Side-chain edits to a nanobody against a Clostridiaceae PIN domain protein

The target was a PIN domain-containing protein from Clostridiaceae, or possibly one domain of it: MMVREYLLDANIVITIWSKYPELFDIIEKYSWVNFNISESIAKELCKKEFKEVNGTPVLSNKFLKLLNHIVNDEVHDINKNNKNHIKIKYNYKNKFYFINGSKISSNDYNLICICEKNEKYTLVTGDKNILKSAVSILGPSKVMNFENFIEDLKQNEILIEDNCPLSSKNNTSYY

The starting binder was a nanobody of 113 residues: QVQLQESGGGLVQPGGSLRLSCAASGTTYPLIGVGWYRQAPGKERELVASILINGPPKYAESVEGRFTISRDNVKNTLYLQMNSLKPEDTAMYYCRDEFLDSWGQGTQVTVSS

Predicted complex (target, then binder):
Amino acid sequence: MMVREYLLDANIVITIWSKYPELFDIIEKYSWVNFNISESIAKELCKKEFKEVNGTPVLSNKFLKLLNHIVNDEVHDINKNNKNHIKIKYNYKNKFYFINGSKISSNDYNLICICEKNEKYTLVTGDKNILKSAVSILGPSKVMNFENFIEDLKQNEILIEDNCPLSSKNNTSYY
Amino acid sequence: QVQLQESGGGLVQPGGSLRLSCAASGTTYPLIGVGWYRQAPGKERELVASILINGPPKYAESVEGRFTISRDNVKNTLYLQMNSLKPEDTAMYYCRDEFLDSWGQGTQVTVSS
């Protein structure tokens, strides 16, 4: 049985926490789908969810629920032999990447590297620059936005009408 | 503030073994990502091994097959089992909380005949 593995950027996690807080719990009920965040994305989210209370570090419950979903970082030179028209430049001073002129954070470049090394992952991102860069490197079947992600969950029988975050109760927000 | 205390260093002959420990305190959760680093005299600090709370361990190529990182989440303690030690493993060894960027004080490992 093939397990559907999603890899989420930080903005997707924040969107789910903000607007669809039960979605992660729904996904965890099923053995044929899984969601993941990279070590670098987890560190980014950890800084946002960390507070110090009387000298003791405290992390939010929503972040602690992600601990089972953290995967190792991957950083490497993207294999250009199969992608001749892709230009990748690294800015050593500010530590970010350009992929065909689009500025990509080191954390987001890491996500692309994880997906290139491990074909099982599908990248989920709402950022236009990451979407275009990732599609050019990984191919369109390995990258999706939030709406595609929700539709893919429906096609994998994870979401039904009564638990779907894009249900039609307030339709003007989703067109 | 997370506090990390290393122990288990010492002097050992080539081919010998040591087990390093890193005890964590000052936190209400298990450490999420932790690693062992080392710094030899005149060299930069380098990653030796790391492990996420639920991920497989990662090793530097120079130690893979000889070193084993493990953790005890109940004691909040990180371990590094070092086997088949070589003189080039001589260094100060540091424990790090990768997520909160906290370092221990270090424990010296010296491998010489």

The target site combined helix, strand and loop. It offered a hydrophobic surface including Cys46, Phe50, Leu59, Phe63, Leu67 and Ile70, alongside polar Glu39, Lys43, Asn68 and Asn72. Numbering is sequential along each chain and follows no antibody scheme. All structures and changes in binding were computed, not measured.

Each step edited the current lead, the best design so far. The first changed asparagine 54 to aspartate in the starting binder's CDR2, and the variant was predicted to bind more weakly. Asn54 had hydrogen bonded to the target's Asn68 and the backbone of Leu67. The variant could not be placed reliably, but aspartate may have brought an uncompensated charge close to that backbone.

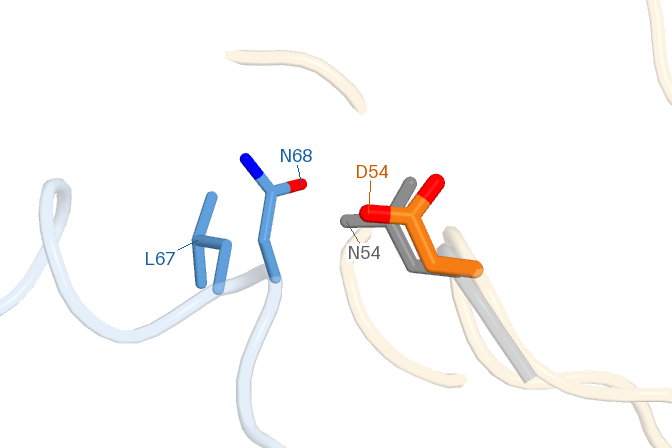
Asparagine 54 to aspartate, with the old side chain gray, the new one orange, and target Leu67 and Asn68 blue. In every panel, a dashed line is a polar contact in that particular model; the text follows the consensus of the predictions, so the two can differ.

For leucine 52 to tyrosine with phenylalanine 99 to lysine, the prediction was far worse. Leu52 in CDR2 had rested against target Glu39, Ile70 and Asn72, and Phe99 in CDR3 against the helix bearing Ala42, Lys43 and Cys46. No dependable complex emerged. Two hydrophobic contacts had changed together, so this step could not apportion the blame.

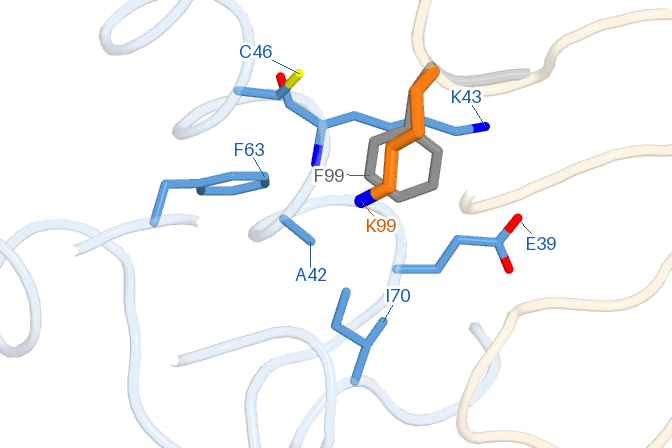
Phenylalanine 99 to lysine, overlaid on the earlier pose, near target Ala42, Lys43 and Cys46.

In this binder, leucine 52 to methionine reduced predicted binding. Methionine kept target Glu39 and Ile70 but lost Asn72. Elsewhere, binder Lys58 gained a salt bridge to Glu39, while Asn54 stopped packing against Asn68. The flexible chain probably fitted less snugly than branched leucine, and the salt bridge apparently did not compensate.

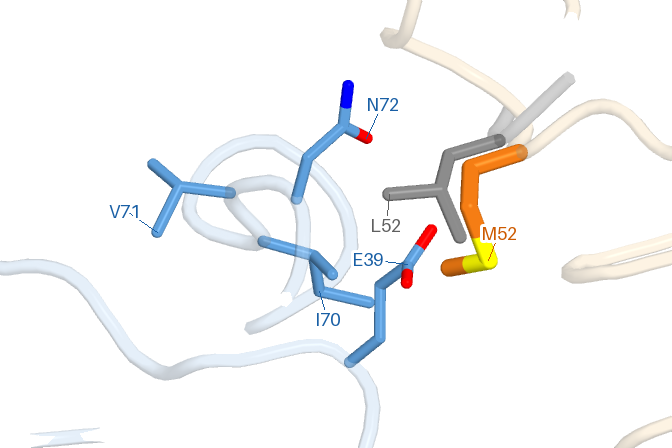
Leucine 52 to methionine beside target Glu39, Ile70 and Asn72.

With leucine 52 to tyrosine alone, modelled affinity fell far below the current lead's. Leucine's contacts with target Glu39, Ile70 and Asn72 gave way to an uncertain pose, suggesting too little room for the ring. This edit was enough to account for the earlier paired loss, leaving the effect of Lys99 unknown.

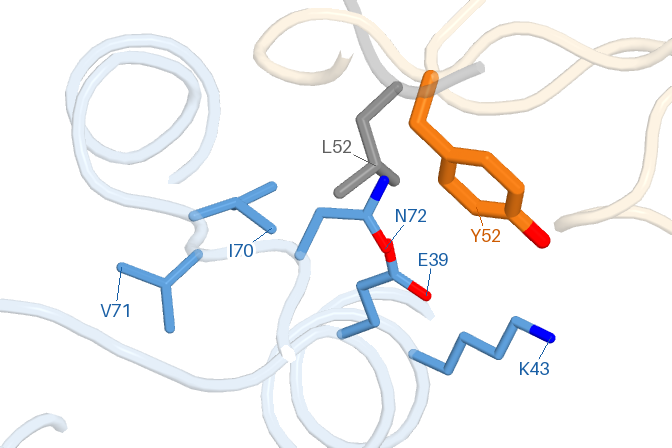
Leucine 52 to tyrosine among target Glu39, Lys43, Ile70 and Asn72.

Threonine 28 to asparagine with phenylalanine 99 to leucine left predicted affinity greatly diminished. Thr28 in CDR1 had only grazed target Thr56 and Pro57, whereas Phe99 had lain against the helix. Loss of the broad ring seemed the likelier cause, but neither edit was isolated and the variant had no reliable placement.

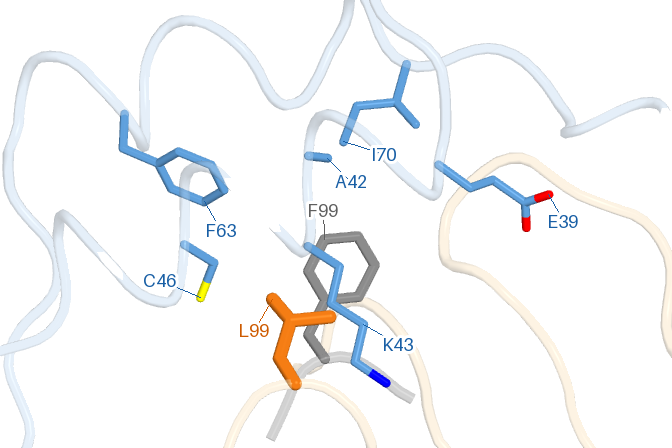
Phenylalanine 99 to leucine facing target Ala42, Lys43 and Cys46.

The expected effect of phenylalanine 99 to glutamate was much weaker binding. No convincing pose replaced the ring's packing on target Ala42, Lys43 and Cys46. Although Lys43 might seem to invite an acid, the result suggested that covering the helix's nonpolar atoms mattered more, and nearby Glu39 may have repelled the charge.

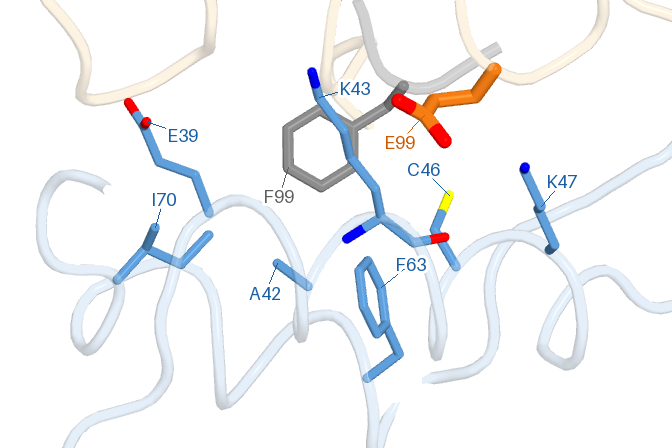
Phenylalanine 99 to glutamate near target Glu39, Lys43, Cys46 and Lys47.

The leucine 100 to aspartate variant was predicted to bind far more weakly than the current lead. Leu100 in CDR3 had contacted target Phe50 and Pro57, and the new complex was uncertain. A carboxylate is costly to strip of water, and these nonpolar partners probably offered little in return.

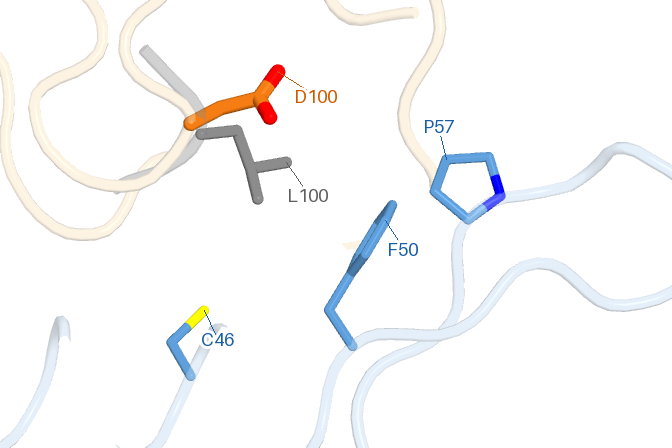
Leucine 100 to aspartate beside target Cys46, Phe50 and Pro57.

For tyrosine 29 to tryptophan, the computed call was better. In CDR1, tyrosine had packed against target Leu59, while tryptophan also reached Pro57, Val58 and Leu64. The larger indole plausibly covered more of this hydrophobic patch, outweighing binder Leu100's lost contact with Pro57. This variant became the current lead.

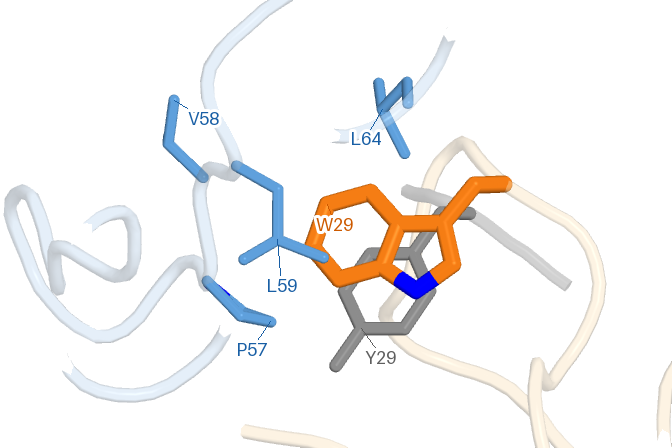
Tyrosine 29 to tryptophan with target Pro57, Val58, Leu59 and Leu64.

In that binder, isoleucine 32 to phenylalanine sharply reduced predicted binding. Ile32 in CDR1 had sat against target Phe63 and Leu67, and the variant found no trustworthy pose. Both side chains are hydrophobic, so the problem was probably size or shape.

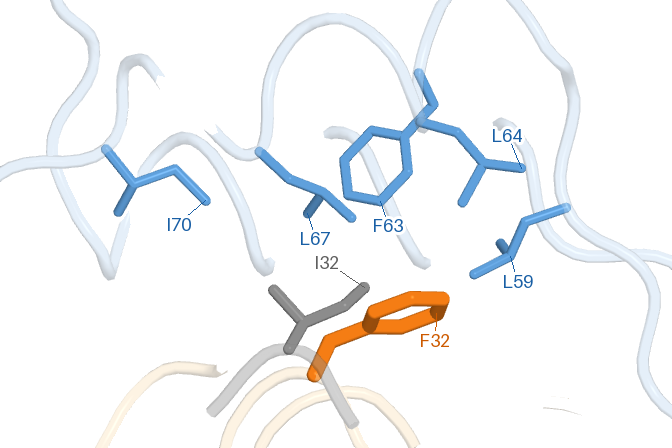
Isoleucine 32 to phenylalanine near target Leu59, Phe63 and Leu67.

With proline 56 to methionine and phenylalanine 99 to isoleucine, modelled affinity decreased greatly. Pro56 in CDR2 had merely brushed target Asn72, while Phe99 had covered Glu39, Ala42, Lys43 and Cys46. The new contacts could not be established. Isoleucine may have been a poor substitute for a flat ring, though removing proline could also have loosened CDR2.

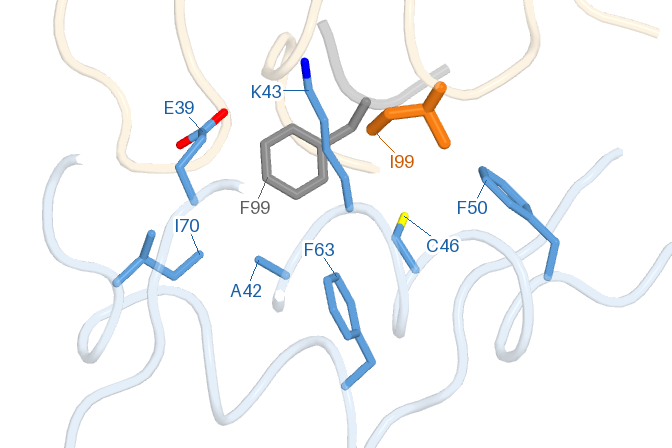
Phenylalanine 99 to isoleucine facing target Glu39, Ala42, Lys43 and Cys46.

Leucine 100 to tryptophan left predicted affinity far below that of the current lead. Leucine had touched target Phe50, but the tryptophan variant could not be positioned with confidence. The double ring was perhaps too bulky for this space, particularly with binder Trp29 already on the same patch.

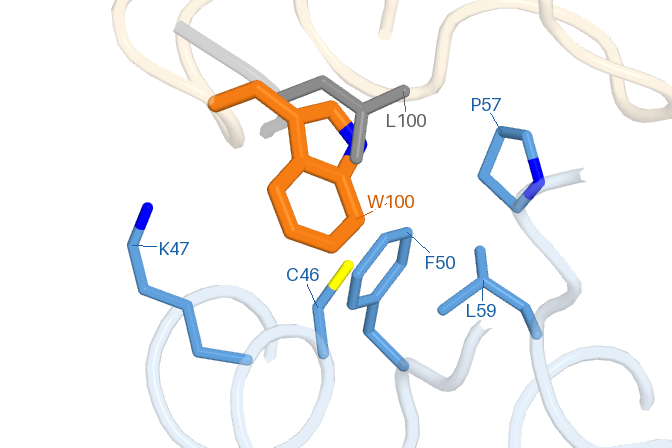
Leucine 100 to tryptophan among target Cys46, Phe50, Pro57 and Leu59.

The expected effect of leucine 52 to glutamate with lysine 58 to arginine was much weaker binding. Both original CDR2 residues had contacted target Asn72, and Leu52 also met Glu39 and Ile70. No reliable pose remained. An acid beside Glu39 and nonpolar Ile70 was a plausible cause, although the arginine was never tested separately.

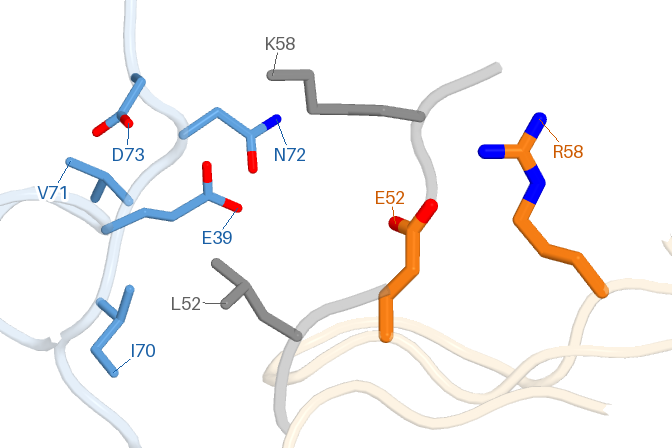
Leucine 52 to glutamate and lysine 58 to arginine near target Glu39, Ile70, Asn72 and Asp73.

The glycine 55 to arginine variant was predicted to bind more tightly than the current lead. This CDR2 glycine had made no lasting target contact, whereas arginine lay against Val71. Its long chain apparently extended the interface along the target loop, even as binder Ile32 lost contact with Phe63. Arg55 was carried forward with Trp29.

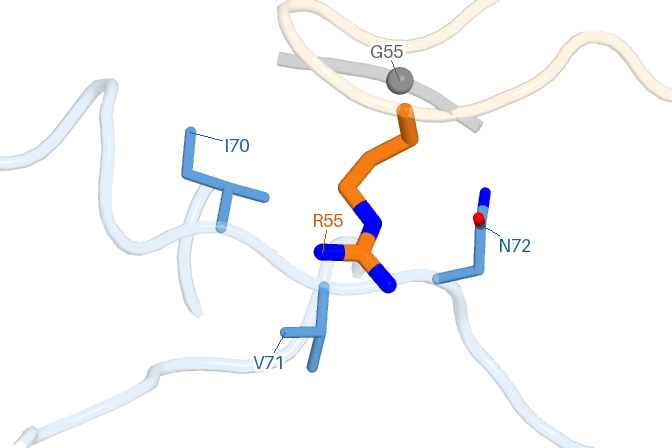
Glycine 55 to arginine beside target Ile70, Val71 and Asn72.

For glycine 26 to lysine with leucine 52 to phenylalanine, the prediction was far worse. Gly26 in CDR1 had scarcely met target Pro57, while Leu52 had fitted against Glu39, Ile70 and Asn72. The variant's placement was uncertain. Crowding by a ring at 52 would agree with the tyrosine result, but the lysine may have contributed.

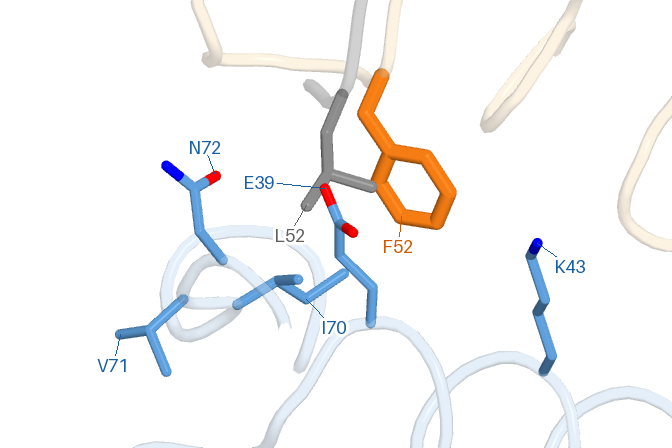
Leucine 52 to phenylalanine among target Glu39, Lys43, Ile70 and Asn72.

In the current lead, asparagine 54 to tyrosine with leucine 100 to phenylalanine boosted predicted binding. Position 54 traded a hydrogen bond to target Asn68 for packing against Leu67 and Asn68. Phe100 kept target Phe50 and added Cys46 and Leu59, perhaps filling a space too small for tryptophan. Binder Ile32 regained Phe63, while Gln1 lost its backbone hydrogen bond to target Gly55, Val2 lost Pro57, and Phe99 lost Phe63. Broader aromatic packing probably outweighed these losses, though neither edit could be credited alone. Both were kept.

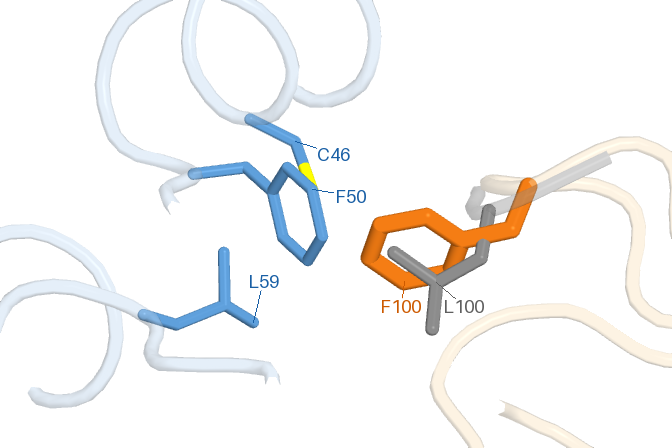
Leucine 100 to phenylalanine with target Cys46, Phe50 and Leu59.

With leucine 52 to isoleucine and isoleucine 53 to valine, modelled affinity dropped steeply. Leu52 had contacted target Glu39, Ile70, Val71 and Asn72, and its CDR2 neighbor Ile53 had met Leu67. Conservative as the edits were, no dependable complex resulted. Moving a branch point, shortening a side chain, or both may have spoiled a close fit.

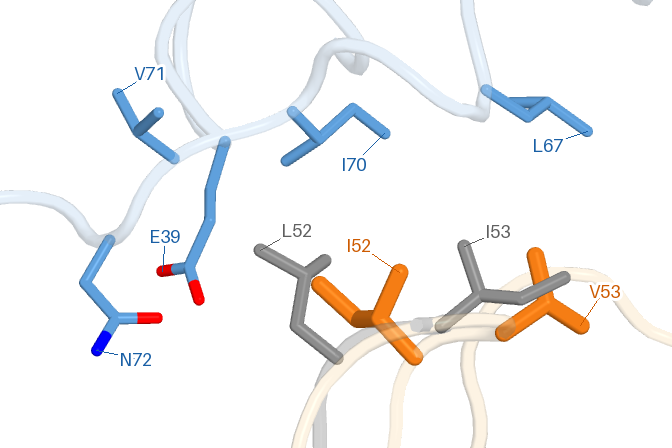
Leucine 52 to isoleucine and isoleucine 53 to valine near target Glu39, Leu67, Ile70 and Asn72.

The best design carried Trp29, Tyr54, Arg55 and Phe100, and was predicted to bind far better than the start: QVQLQESGGGLVQPGGSLRLSCAASGTTWPLIGVGWYRQAPGKERELVASILIYRPPKYAESVEGRFTISRDNVKNTLYLQMNSLKPEDTAMYYCRDEFFDSWGQGTQVTVSS

Its interface was modelled with confidence. In this complex, Trp29 lay against target Phe50, Pro57, Val58 and Leu59, and Arg55 hydrogen bonded to the backbone of target Ile70.

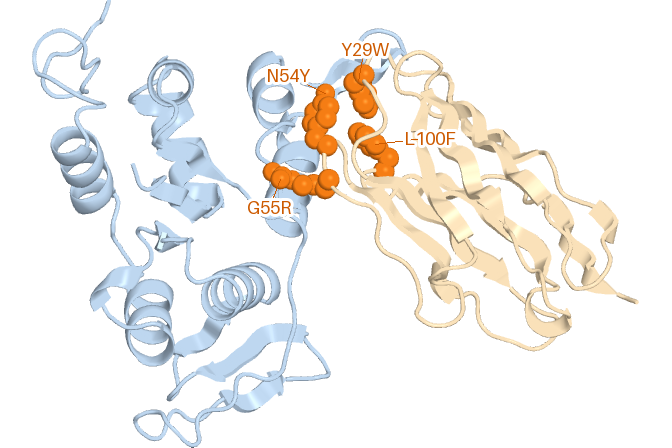
The final complex, with the target pale blue, the binder pale orange, and side chains that differ from the start as orange spheres.

Overall, the predictions favored a largely hydrophobic binder surface with closely matched shapes. They preferred tryptophan at 29 over the target strand around Leu59, isoleucine at 32 against Phe63 and Leu67, leucine at 52 against Glu39 and Ile70, and phenylalanine at 99 along the helix from Glu39 to Cys46. Arginine at 55 suited the target loop, and isoleucine remained at 53 against Leu67. Tyrosine at 54 and phenylalanine at 100 were favored as a pair. The predictions argued against acids at 54, 99 and 100, against phenylalanine at 32, and against tryptophan at 100. Every variant that replaced Leu52 or Phe99 fared worse, although many also carried a second edit.